The target is an SMI1/KNR4 family protein from Phenylobacterium sp., or possibly one domain of it. Its site spans a helix, strands and several loops, mixing acidic side chains with aromatic and aliphatic ones. The binder is a helical minibinder of 71 residues.

Target sequence: MSFEEALEQLKAVDVEFKPHADPVGAFAHVGELLGRTPPPALLEFYRAGIVRIEDFRAFVPRWNAYRGWRPEDDFMASLLCADAVPLFSDGCGSVYGLDVTPGVEEPAVYFFDHETRPPAPDWAAGSSLARFLPLLAQADRALDERWPARWELAIDPDLERCPRAPAIWDAG

Starting binder: MTARELFRRFRRRGISTLNTYAALDKVAKHRAEFAAALAGSEDEFREILRRKFSSFAGFTKEDIRELLAAA

Here is the predicted structure of the unmutated complex.
Amino acid sequence: MSFEEALEQLKAVDVEFKPHADPVGAFAHVGELLGRTPPPALLEFYRAGIVRIEDFRAFVPRWNAYRGWRPEDDFMASLLCADAVPLFSDGCGSVYGLDVTPGVEEPAVYFFDHETRPPAPDWAAGSSLARFLPLLAQADRALDERWPARWELAIDPDLERCPRAPAIWDAG
Amino acid sequence: MTARELFRRFRRRGISTLNTYAALDKVAKHRAEFAAALAGSEDEFREILRRKFSSFAGFTKEDIRELLAAA
């Protein structure tokens, strides 16, 4: 699935877009904090201008309510040290983060519990950023409309092969 | 109660599906601590959730029993 196809699927849900003034600058800033070039998928994410999908707010430099997200927050700083870049808040202090570990072929998205210290991925939320976005966007609809068992694998066929793949993510 | 039934019940309360999964996963990983919280008084239960499991602050003892049963 291309990133553009993923964005098209977001049109069916409650989503807010706002063009980022400098997505290349945001990408470069994350690279400075990591000390290396982030995966290209992160630049595509910033260029997309996603502010929110349903109740999940995006972490994009200079959009955070705290004048852009900053590593000065103990949890956020810890995530970067653990090779994770926050993508979305869960609304409860935890985050969905992009795995930017050096040498990883395709960066997956993991849930990071804010109470796990040091940060470690709790469960795989998507095998790639492009696969994660429609999973995040459609999970409530899938449950409300009683989609078939294992509907998440239609969106993300590689999810169950990720380390820490969810055991019962498909509740219904 | 099955995990599927739990997700639907929580969804009807306005809890997102992914947040229900995160709650279920965390209860499964900390089963003994949540069981100990259930065994305490209501005040002890509230204090454990507030101090150690703050994302669970809005859950009742019955919610935690249901999560433990489904985990």

Every structure and every change in binding described here is computed, and none is confirmed by measurement. Each mutant is made from the running best, initially the starting binder, and is compared with it.

Would ordering Y21→K give me a better predicted binder than I have now? No, a far worse one. Y21, on the binder's second helix, rests against the target's W123, P166, I168 and W169. With lysine there, no reliable bound arrangement emerges. A flexible, charged chain is probably a poor substitute for a broad ring on this nonpolar patch.

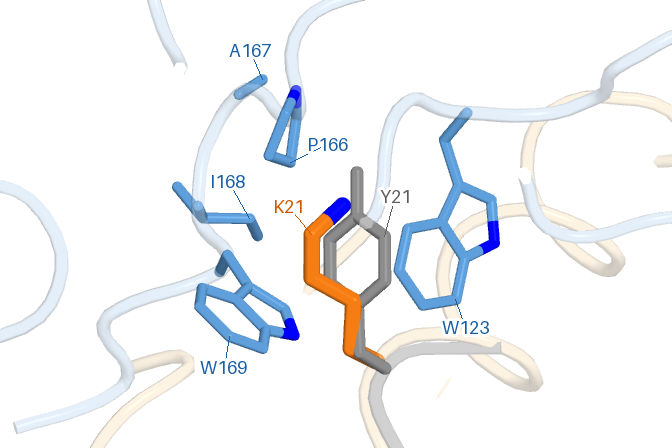
Y21→K overlaid on the earlier pose near the target's W123, P166, I168 and W169, with the old side chain gray, the new one orange and target residues blue. Each close-up shows one of several predicted models, with close polar atoms joined by dashes; the description keeps to bonds found in a majority of the models.

Does R11→Y reduce the binder's predicted affinity for the target? Yes, sharply. R11, on the binder's first helix, lies against the target's D140 and L143 and forms salt bridges with D140 and D144. The mutant cannot be placed on the target with confidence. Tyrosine has no positive charge to offer the two aspartates, which likely accounts for part of the loss.

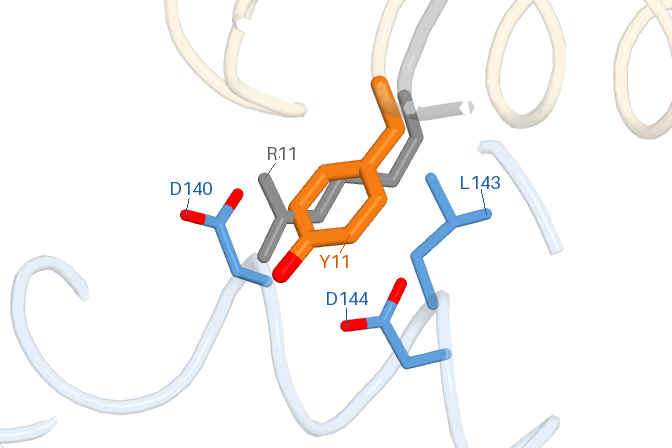
R11→Y overlaid on the earlier pose beside the target's D140, L143 and D144.

True or false: relative to the running best, F7→R is expected to favor binding. False; it is expected to disfavor it strongly. The binder's F7, also on the first helix, makes a hydrophobic contact with the target's L143. Arginine leaves the binding position uncertain, suggesting that this spot needs a nonpolar side chain even though target acids lie nearby.

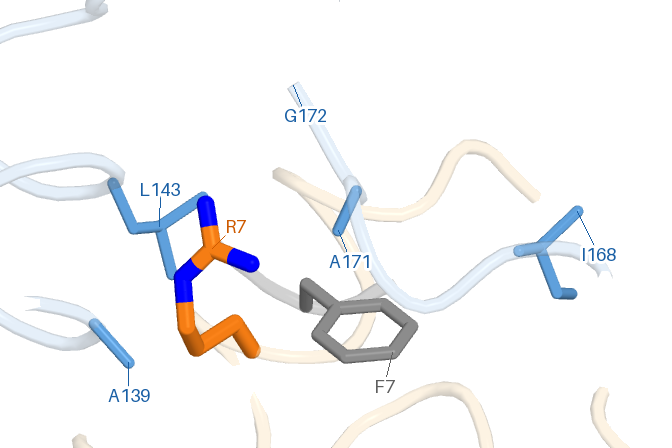
F7→R overlaid on the earlier pose near the target's A139, L143, I168 and A171.

Does R11→F tend to improve or spoil modelled binding? It spoils it badly. Like tyrosine, phenylalanine cannot reproduce the salt bridges to the target's D140 and D144, and again no dependable complex appears. With or without a hydroxyl, a rigid, neutral ring seems unsuited to this position.

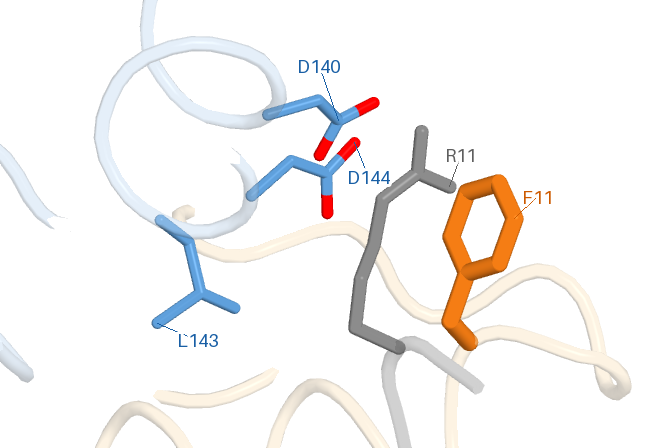
R11→F overlaid on the earlier pose beside the target's D140, L143 and D144.

Would D25→H give me a better binder in the prediction? Yes, a better one. D25, on the binder's second helix, puts a negative charge close to the target's D122. Histidine instead hydrogen-bonds to D122 and lays its ring against the target's W123 and I168. Relief of repulsion and the added contacts may both contribute. This mutant becomes the running best, and H25 is carried forward.

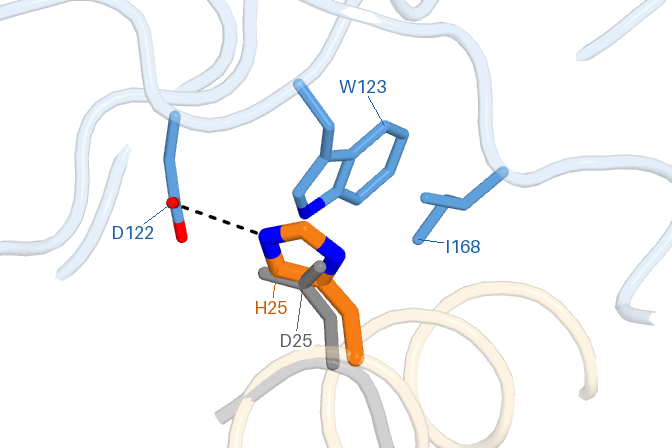
D25→H with the target's D122, W123 and I168.

Does T17→R lower the computed affinity? Yes, by a wide margin. T17, early in the binder's second helix, nestles against the target's A139 and D140, hydrogen-bonding to D140 through both backbone and side chain. The mutant has no convincing pose. Arginine might seem a natural partner for an aspartate, but it is probably too long to preserve this close fit.

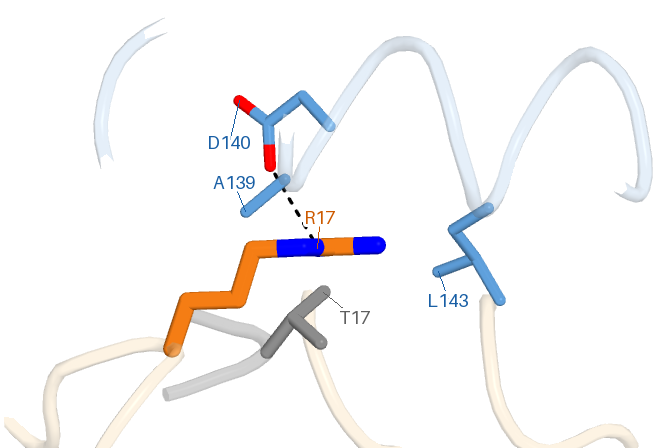
T17→R with the target's A139, D140 and L143.

True or false: S54→E is predicted to favor binding. False; binding is about unchanged. S54, in a binder loop, hydrogen-bonds to the target's E115 through its backbone and its side chain. Glutamate keeps the backbone bond, loses the other and brings a like charge near E115. The backbone bond may be what matters here, or the loop may contribute little. The running best keeps serine.

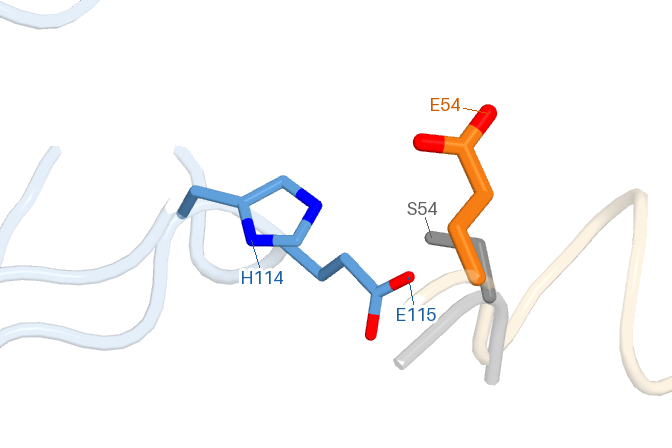
S54→E with the target's H114 and E115.

Does S16→E improve or spoil the predicted binding? It spoils it severely. S16, in the loop before the binder's second helix, touches the target's F56. With glutamate, the binder finds no well-defined placement. A longer, negative side chain plausibly fits badly beside that ring, on a surface already rich in acids.

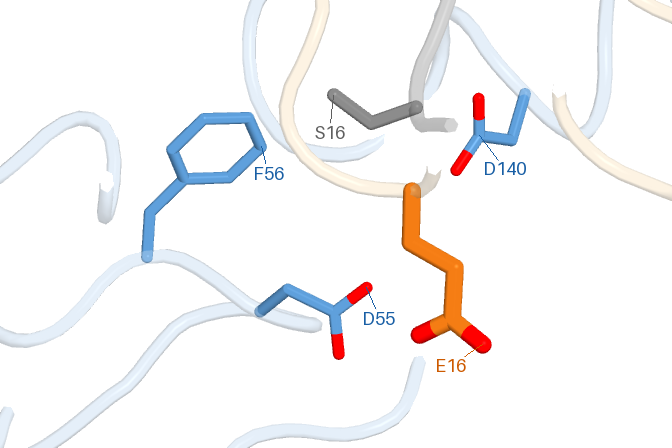
S16→E overlaid on the earlier pose near the target's D55, F56 and D140.

Would ordering K26→I get me a better binder, as modelled? No, a much worse one. K26, on the binder's second helix, lies against the target's D113 and forms salt bridges with D113 and E115. Isoleucine touches the target's F111 and D113 but can make neither bridge. Elsewhere, the binder's K29 gains a hydrogen bond to the target's T116, while the binder's S54 loses its backbone bond to E115. The new contacts apparently fall well short of replacing the charge pairing.

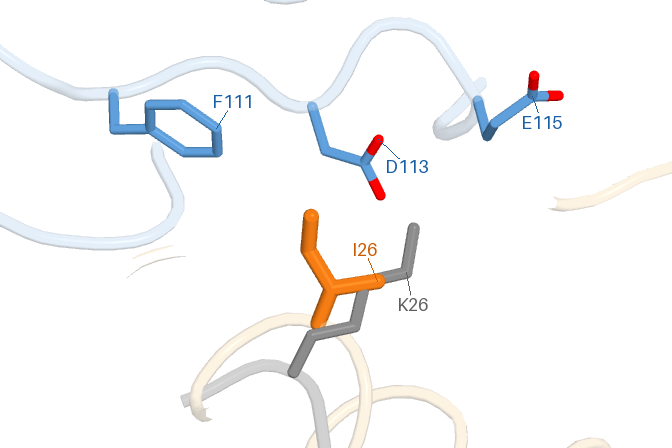
K26→I with the target's F111, D113 and E115.

Does A22→N reduce the expected affinity? Yes, it reduces it. In the running best, A22 on the second helix sits against the target's W123. Asparagine instead contacts the target's F111 and I168 and hydrogen-bonds to its Y96. Fitting a larger, polar amide among these mostly nonpolar groups probably costs more than the hydrogen bond returns.

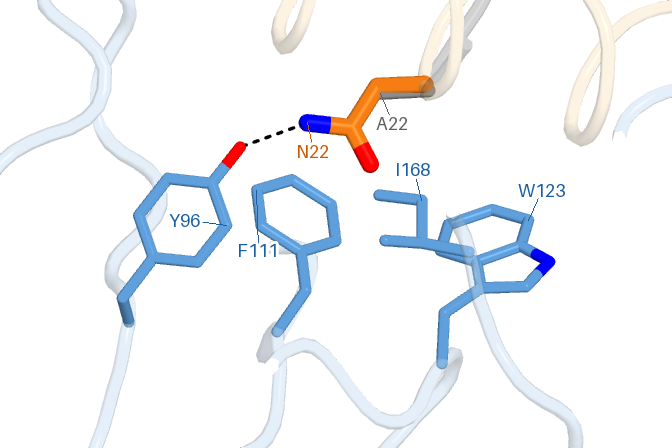
A22→N with the target's Y96, F111, W123 and I168.

True or false: K52→F should favor binding, according to the prediction. False; binding stays much the same. K52, on the binder's third helix, only grazes the target's E115, whereas phenylalanine rests against it. Elsewhere, the binder's R4 gains a hydrogen bond to the backbone of the target's L143, and the binder's S16 trades its contact with the target's F56 for hydrogen bonds to D55. The binder's L18 loses touch with the target's L136, and the binder's N19 loses its bond to the backbone of the target's D90. These shifts may roughly cancel, and the replacement is not kept.

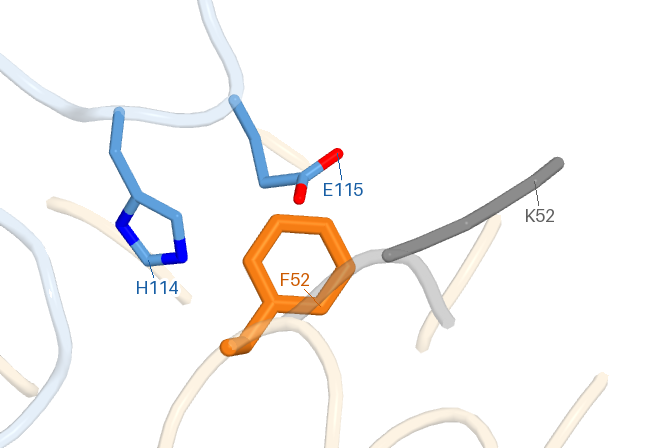
K52→F with the target's H114 and E115, the old binder overlaid on the new pose.

Does R11→M tend to help or harm computed binding? It harms it, though less than the aromatic replacements did in the starting binder. Methionine lies along the target's D140, L143 and D144 but forms no salt bridges. Together, the three replacements suggest that a long, flexible chain supplies part of what arginine offers and its positive charge supplies more.

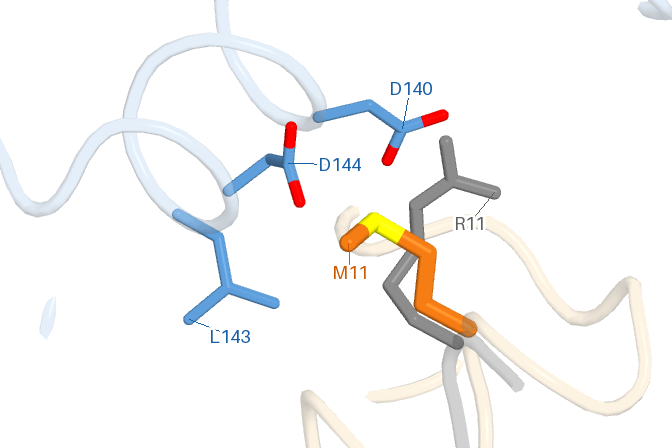
R11→M with the target's D140, L143 and D144.

Would Y21→E give me a better predicted binder than the running best? No, a far worse one. The binder's Y21 now rests on the target's I168 and W169, and glutamate leaves no trustworthy pose. Since both charges fare badly here, the likely problem is loss of the ring's nonpolar surface, whatever the sign of the charge.

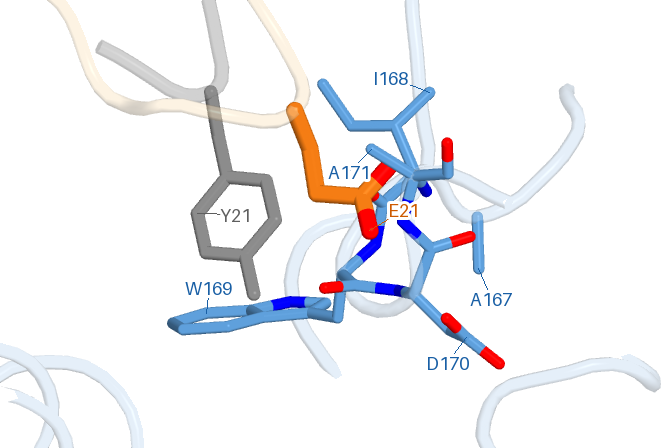
Y21→E overlaid on the earlier pose near the target's I168, W169, D170 and A171.

Does F7→L reduce the modelled affinity? No, it raises it. Leucine keeps the contact with the target's L143, and the binder's A3 now reaches the target's A171. The smaller side chain may let the first helix settle more snugly while staying nonpolar, as arginine does not. This mutant becomes the running best, carrying both H25 and L7.

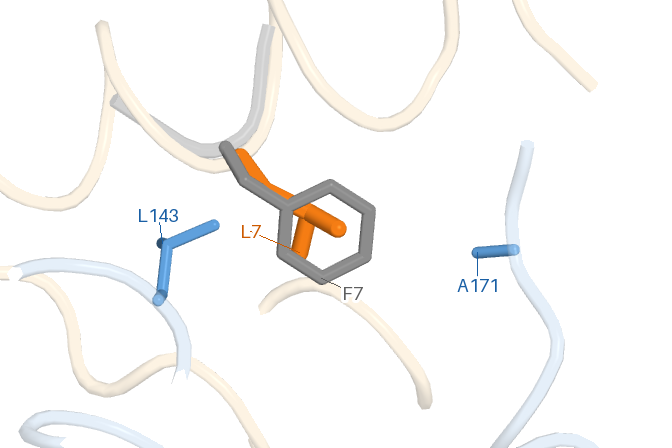
F7→L with the target's L143 and A171.

True or false: in this running best, Y21→K is predicted to favor binding. False; it disfavors it heavily. Here the binder's Y21 lies against the target's W169 and A171 and hydrogen-bonds to the backbone of W169. Lysine reaches the target's I168 and W169 but lacks that bond. The binder's S55 gains a contact with the target's C92, but three binder–target interactions disappear: A3 with A171, L18 with L136, and a hydrogen bond from S54 to E115. Once more, a charged chain seems unable to do the ring's job.

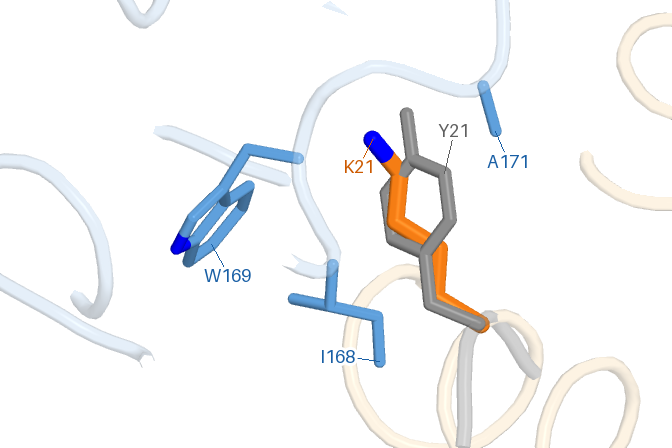
Y21→K with the target's I168, W169 and A171.

The best design overall is F7→L/D25→H. It is predicted to bind far better than the starting binder, and its interface is modelled with confidence.

Final binder: MTARELLRRFRRRGISTLNTYAALHKVAKHRAEFAAALAGSEDEFREILRRKFSSFAGFTKEDIRELLAAA

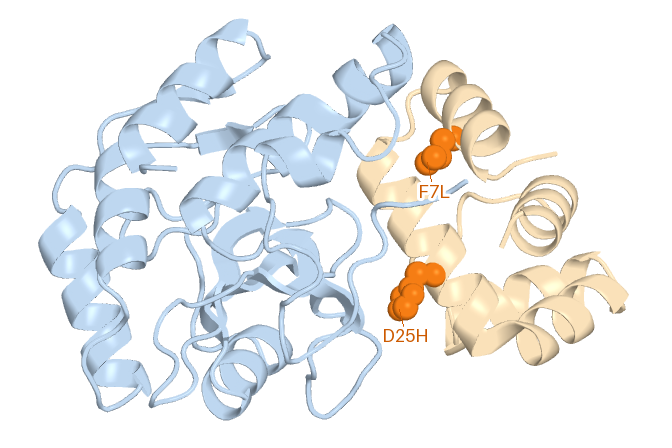
The whole final complex, with the target pale blue, the binder pale orange and the side chains that differ from the start as orange spheres.

The predictions favor a binder that pairs the target's acids and covers the nonpolar surface between them. Binder positions 11 and 26 want positive side chains: arginine for the target's D140 and D144, and lysine for its D113 and E115. Binder position 25 does better with histidine than aspartate, bonding to the target's D122 while covering W123 and I168. Tyrosine at binder position 21 suits the patch around the target's W169, and leucine at binder position 7 suits the target's L143. Small residues are favored at the binder's S16, T17 and A22. The binder's L18 and N19 also meet the target but are untested, while binder positions 52 and 54 tolerate the replacements tried.

The predictions argue against charges at binder positions 7 and 21, acids at 16 and 25, neutral residues at 11 and 26, and larger polar side chains at 17 and 22, even where a new hydrogen bond or salt bridge looks within reach.